The target was a DUF2845 domain-containing protein: MNLRALLCLPLLLALGNAQASSTLRCNSNLISLDDTTNEVLDKCGEPISRTDLGFKEVVDEYYRRNEVRVEEWVYGPRNGMYQFLRFEGNRLRNIDSKRGN

The starting nanobody, numbered sequentially along its chain, was: QVQLQESGGGLVQPGGSLRLSCAASGFTIGDKNMSWVRQAPGEGREWVSYIESGDGSLYYARSVKGRFTIARDNVKNTLYLLMDSLKSDDTAVYYCARGENHIMAPDFFDHWGQGTQVTVSS

Co-folded model of the target and the binder:
Amino acid sequence: MNLRALLCLPLLLALGNAQASSTLRCNSNLISLDDTTNEVLDKCGEPISRTDLGFKEVVDEYYRRNEVRVEEWVYGPRNGMYQFLRFEGNRLRNIDSKRGN
Amino acid sequence: QVQLQESGGGLVQPGGSLRLSCAASGFTIGDKNMSWVRQAPGEGREWVSYIESGDGSLYYARSVKGRFTIARDNVKNTLYLLMDSLKSDDTAVYYCARGENHIMAPDFFDHWGQGTQVTVSS
């Protein structure tokens, strides 16, 4: 693998990469991981889309398969940026931002 | 450079099984989040299943609960969808797609395969 190929690859990936965060500011309000769906609605208002993504498989201490409901909310665009909020069991688990179109 | 090629579709009777494959090139499949998405005739795209990079957390649409299994083979650089107990409602073109971080909205997947047709008919 030559050095020129490596330099080109990171630059292209950086232009398209999403960014994870633990908080998101909605005007004067701040949401954070573990906030509930109702808290996020109150603080950030209605998302541009809400998608039921089914469930995540989880294994408990007794090796039983359990499931947690998964939902994704999308906010934006604001200055070309979209925010993707994933809720598991009505708790905010991930905040990812990505430049759109 | 990045390419995704699906295969393994076909015609099957209700209750039958299929294994779909998605061969990846131009990247290491275990480094990216990967998804299966399907589109039935006259319908919008329906997210089916998703596997995260790294620890490989597994996610499934409710419509496929207990019937489909997503799997990844890092040696062959290939994603799989094992489909059991197929129903007529599973008839669709199945696409393999590459995601970014924890974004599961299909409009933001950055690479898509060409699709493979699955037809479940009695």

The structures were modelled, and every effect on binding is a prediction drawn from them rather than a measurement.

The first candidate carried L58D in CDR2, where the leucine's backbone had been hydrogen-bonded to the backbone of target E57. Basically, the replacement pushed predicted binding sharply downward. No reliable pose emerged, so the contacts could not explain why this side chain mattered. The starting design remained the incumbent.

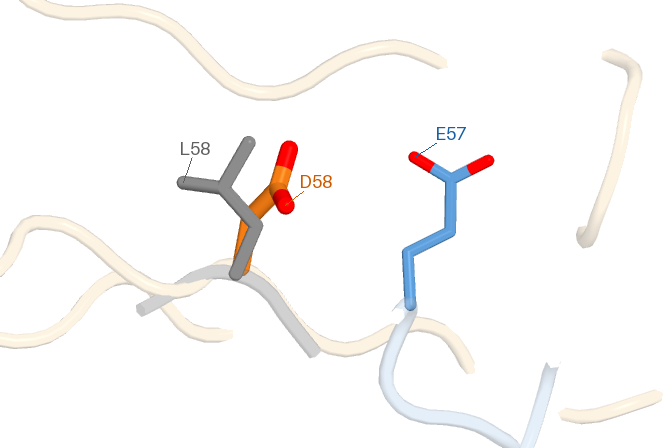
L58D beside target E57, with the old side chain in gray, the new one in orange and the target in blue. Only one of the repeated predictions is pictured each time, with dashes for its possible hydrogen bonds; the discussion ignores those that don't recur across predictions.

Next came E100D and F108Y together in CDR3. E100 had rested against target N17 and A18, hydrogen-bonded to the A18 backbone and formed a salt bridge with K98. F108 had leaned on target F84, its backbone bonding to K98. The predicted affinity conferred by the pair exceeded that of the incumbent, and both were carried forward. Y108 lay against target F84 and K98, while D100 held no stable contact. Binder H102 gained a backbone bond to target R86, but Y59 lost its bond to that arginine and N101 let go of target A18. Better packing around the lysine may have helped, though neither replacement could be credited alone.

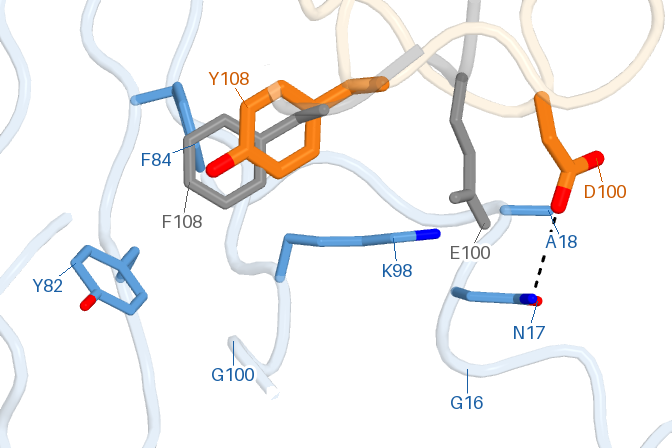
E100D and F108Y with target N17, A18, F84 and K98.

Y59F removed the hydroxyl from a CDR2 tyrosine that had touched target K56, V70 and E88 and hydrogen-bonded to E88. Relative to the incumbent, modelled binding was essentially unchanged, and the tyrosine stayed. The phenylalanine still covered target K56 and V70 and met R86 in place of E88, suggesting that the hydroxyl's bond contributed little.

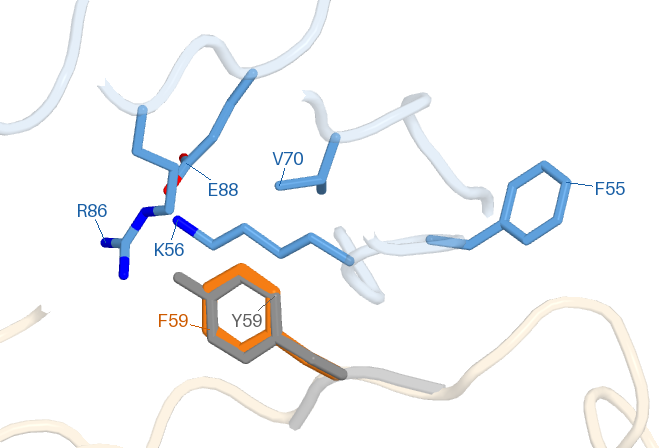
Y59F among target K56, V70, R86 and E88.

Another CDR2 candidate combined E52R and L58F. E52 had formed a salt bridge with target R86, and L58 had its backbone pairing with target E57. The model made this binder likely far looser than the incumbent, and it was set aside. It could not be placed on the target with confidence. An arginine facing target R86 would plausibly be repelled, but the phenylalanine may have shared the blame.

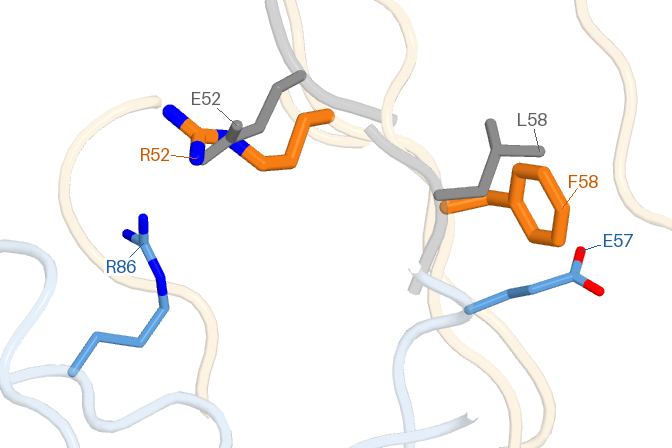
E52R and L58F with target R86 and E57.

E52L changed only the glutamate that paired with target R86. In this mutant, predicted binding was diminished, so E52 was retained. The leucine found no lasting partner, and the likeliest cost was the salt bridge, which a hydrocarbon side chain cannot supply.

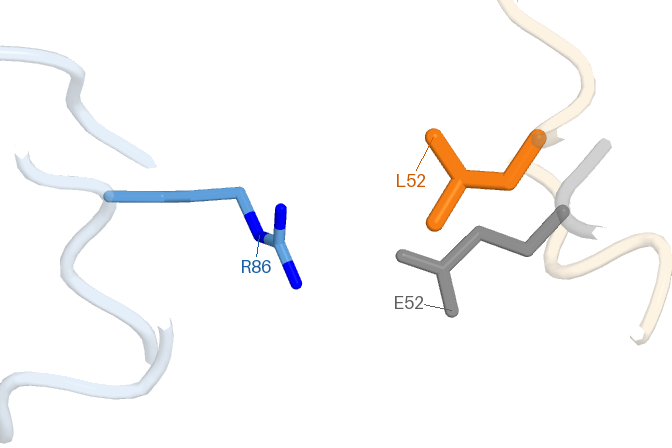
E52L near target R86.

A105L enlarged a CDR3 alanine that had only grazed target E72. In short, it moved computed binding upward, and this candidate became the incumbent. The leucine reached across T51, E72 and F84 on the target's strands. Nearby, binder I103 gained a backbone bond to target D96, and binder M104 settled against target R86. The larger nonpolar side chain probably covered surface that a methyl group had left open.

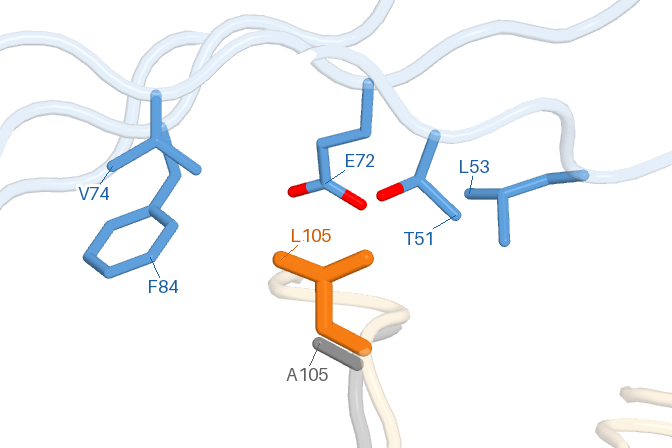
A105L with target T51, L53, E72, V74 and F84.

N101G removed a CDR3 side chain that had made only glancing contact with target D96 and K98. The affinity expected with glycine surpassed the incumbent's, and the replacement was kept. G101 itself merely brushed target A18 and D96, but its neighbour D100 now lay against target N17 and A18 and hydrogen-bonded to the A18 backbone. The backbone bonds from binder H102 to target R86 and from binder I103 to target D96 disappeared. Glycine's conformational freedom may have let CDR3 bring D100 up to the target's loop.

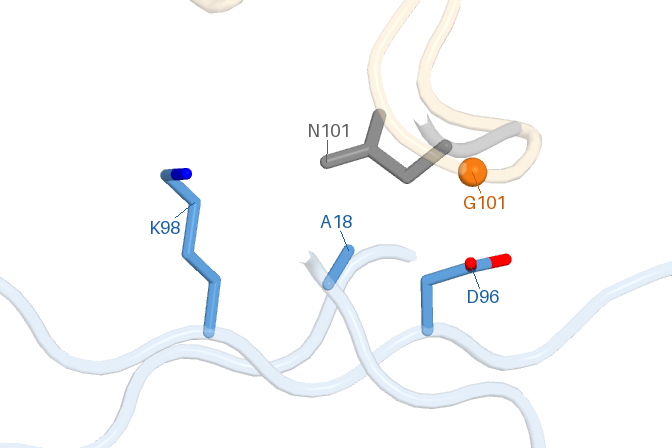
N101G near target A18, D96 and K98.

The next candidate joined E52S in CDR2 to L105P in CDR3. The glutamate had bridged to target R86, and the leucine had by then covered target T51, L53, E72 and F84. Against the incumbent, predicted binding deteriorated greatly, and neither was adopted. S52 had no steady partner, P105 scarcely reached target E72, and binder D100 lost part of its hold on the target's loop. Giving up both a charge pair and a packed patch probably explained the fall, in unknown proportions.

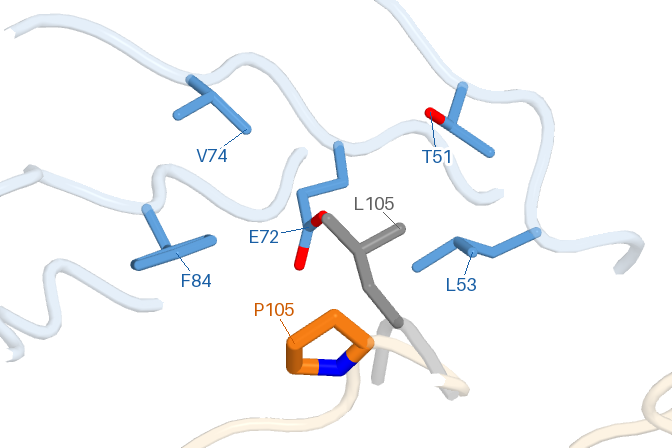
L105P with target T51, L53, E72, V74 and F84.

L58Y put an aromatic ring on the CDR2 residue whose backbone paired with target E57. The resulting binder was predicted to be much looser than the incumbent, and the leucine stayed. The tyrosine kept the backbone bond and even added packing and another hydrogen bond with target E57. Farther away, binder D100 left target N17, and binder H102 lost a bond to target D96. The ring may have shifted the whole fit, but the local contacts did not account for so large a drop.

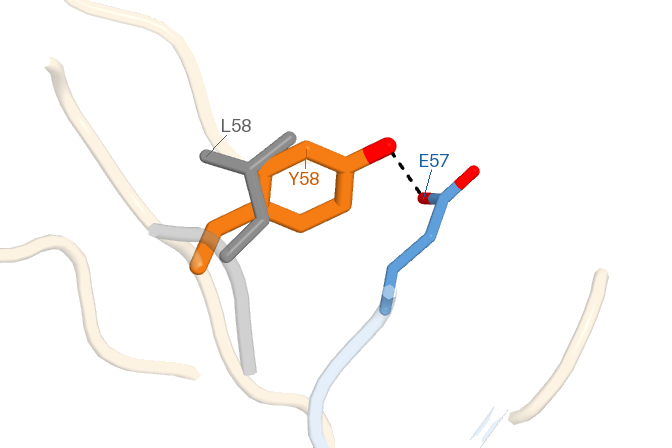
L58Y beside target E57.

H102D replaced a CDR3 histidine that had rested on target N94 and D96, bonding to D96 through both backbone and side chain. The mutant showed reduced binding in the model and was not kept. The aspartate made backbone bonds to target R86 and D96 and a hydrogen bond to N94, but its carboxylate sat close to that of target D96. Repulsion between the two acids plausibly outweighed those bonds.

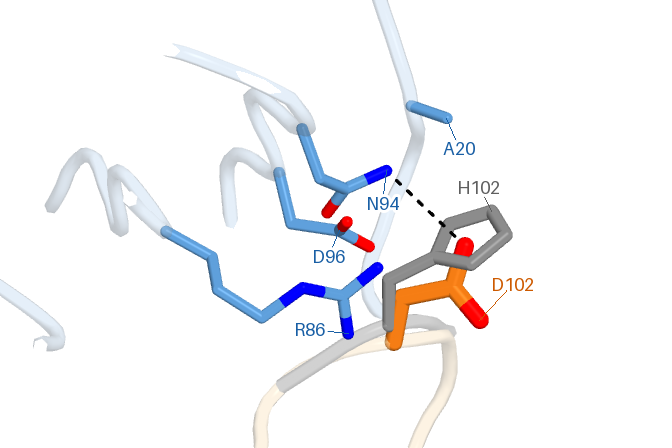
H102D among target A20, R86, N94 and D96.

M104F altered a CDR3 methionine that had lain against target L53 and R86, with a backbone bond to target E72. Put simply, it drove predicted binding steeply downward, and the methionine was retained. The phenylalanine preserved those contacts and added target V70, while binder H102 lost a bond to target D96 and new backbone bonds appeared nearby. The contacts offered no clear cause, though a rigid ring may have fitted less comfortably than a flexible chain.

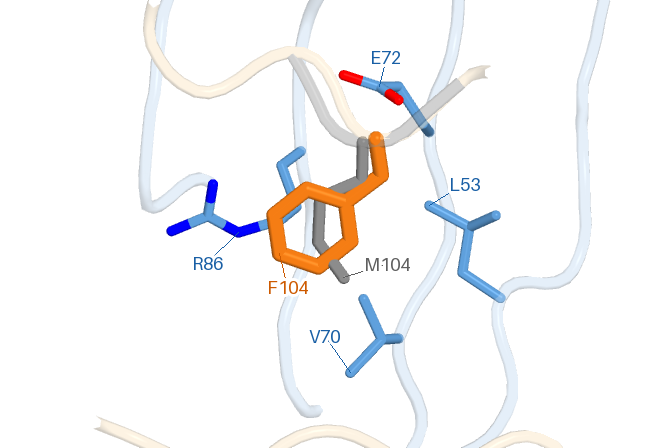
M104F with target L53, V70, E72 and R86.

Y108H put a smaller ring in place of the CDR3 tyrosine lying on target F84 and K98. The computed affinity roughly equalled that of the incumbent, which kept its place. The histidine still touched target F84 and now hydrogen-bonded to K98, so a polar contact may have compensated for lost packing.

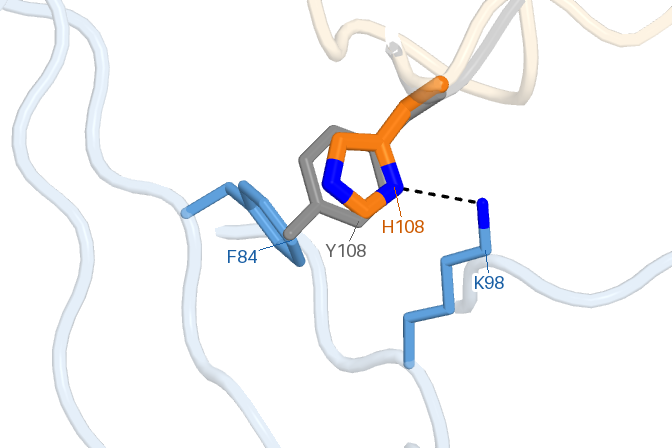
Y108H beside target F84 and K98.

H102K and Y108E then introduced two charges into CDR3, where the histidine had engaged target N94 and D96 and the tyrosine target F84 and K98. Compared with the incumbent, modelled binding worsened markedly, and the pair was dropped. E108 formed a salt bridge with target K98 but no longer touched F84, and K102 only skimmed target Q19, N94 and D96. Complementary charges apparently could not stand in for the two rings, although the effects of the replacements could not be separated.

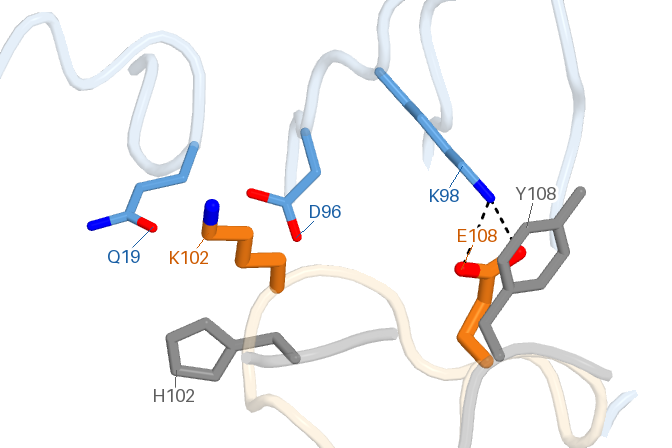
H102K and Y108E with target Q19, D96 and K98, the old binder superimposed on the new pose.

Y59A cut back the CDR2 tyrosine that had spanned target K56, V70 and E88. This binder came out as likely much looser than the incumbent, and the tyrosine was kept. The alanine made only faint contact with target L53, F55 and K56. Binder L58 also lost its backbone pairing with target E57, and binder Y60 its packing against target F55. Taken with Y59F, this suggested that the ring was the important part, perhaps bracing the adjoining backbone against the target's strand.

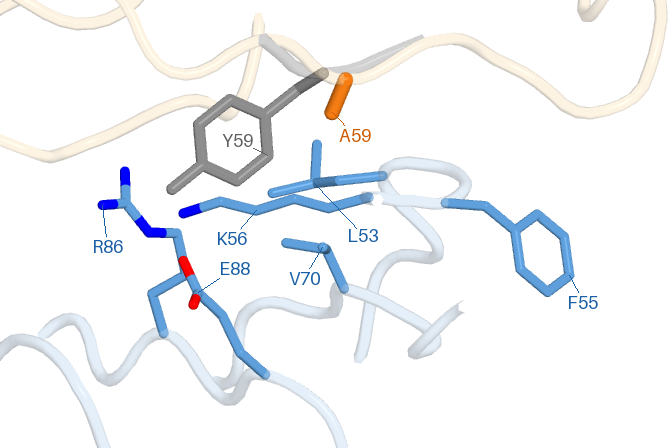
Y59A among target L53, F55, K56, V70, R86 and E88.

L105H placed a polar ring where the CDR3 leucine had covered target T51, L53, E72 and F84. The mutant's predicted binding was weakened, and the incumbent stood. The histidine made only a backbone bond to target E72. Like alanine and proline, it did not cover the patch, which pointed to leucine's nonpolar bulk as the useful feature.

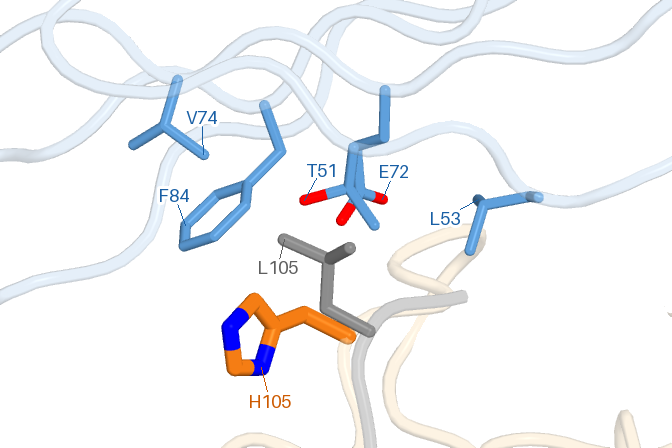
L105H with target T51, L53, E72, V74 and F84.

I103R exchanged a CDR3 isoleucine that had nestled among target A18, F84, D96 and K98. In essence, it sent expected binding far downward, and it was not carried forward. The arginine formed a salt bridge with target E72 and still touched F84 and D96, but it left A18 and K98, and binder D100 came away from target N17 and A18. A long, charged side chain probably disrupted a compact arrangement worth more than the new ion pair.

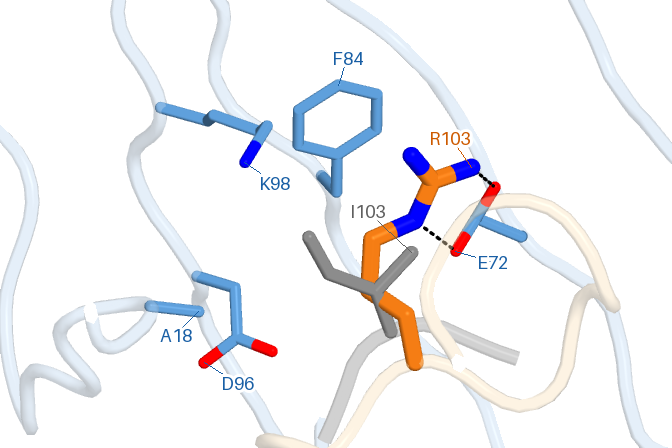
I103R among target A18, E72, F84, D96 and K98.

The best design overall carried E100D, N101G, A105L and F108Y, and was predicted to bind far better than the start, with a confidently modelled interface. Its sequence was: QVQLQESGGGLVQPGGSLRLSCAASGFTIGDKNMSWVRQAPGEGREWVSYIESGDGSLYYARSVKGRFTIARDNVKNTLYLLMDSLKSDDTAVYYCARGDGHIMLPDYFDHWGQGTQVTVSS

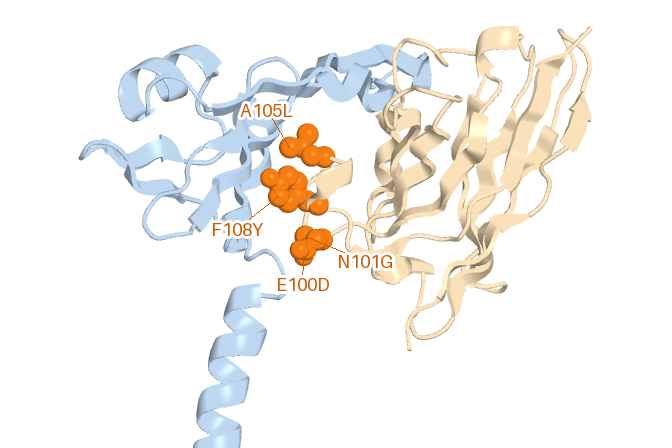
The whole final complex, with the target in pale blue, the binder in pale orange and the side chains that differ from the start as orange spheres.

Taken together, the predictions favored a binder that paired its backbone with a target strand, L58 with target E57 and Y60 with target F55. In CDR2 they preferred leucine at 58, an aromatic ring at 59 over target K56 and V70, and glutamate at 52 opposite target R86. The framework contributed W47 against target L53, and salt bridges from R62 to target D52 and E67 and from K65 to target E67, though none of these was varied.

In CDR3 the predictions favored glycine at 101, histidine at 102 beside target D96, and nonaromatic hydrophobic side chains at 103 to 105 (isoleucine, methionine and leucine) over the surface around target L53 and F84. Position 108 was best served by a ring against target F84 and K98, with tyrosine and histidine about equal. Aspartate at 100 ultimately touched target N17 and A18 and bridged to K98, but it was never tested alone.

The predictions argued against removing the acid at 52 or the ring at 59, and against aspartate or tyrosine at 58, an acid at 102, arginine at 103, phenylalanine at 104 and histidine at 105. They generally favored preserving close packing over trading it for another salt bridge.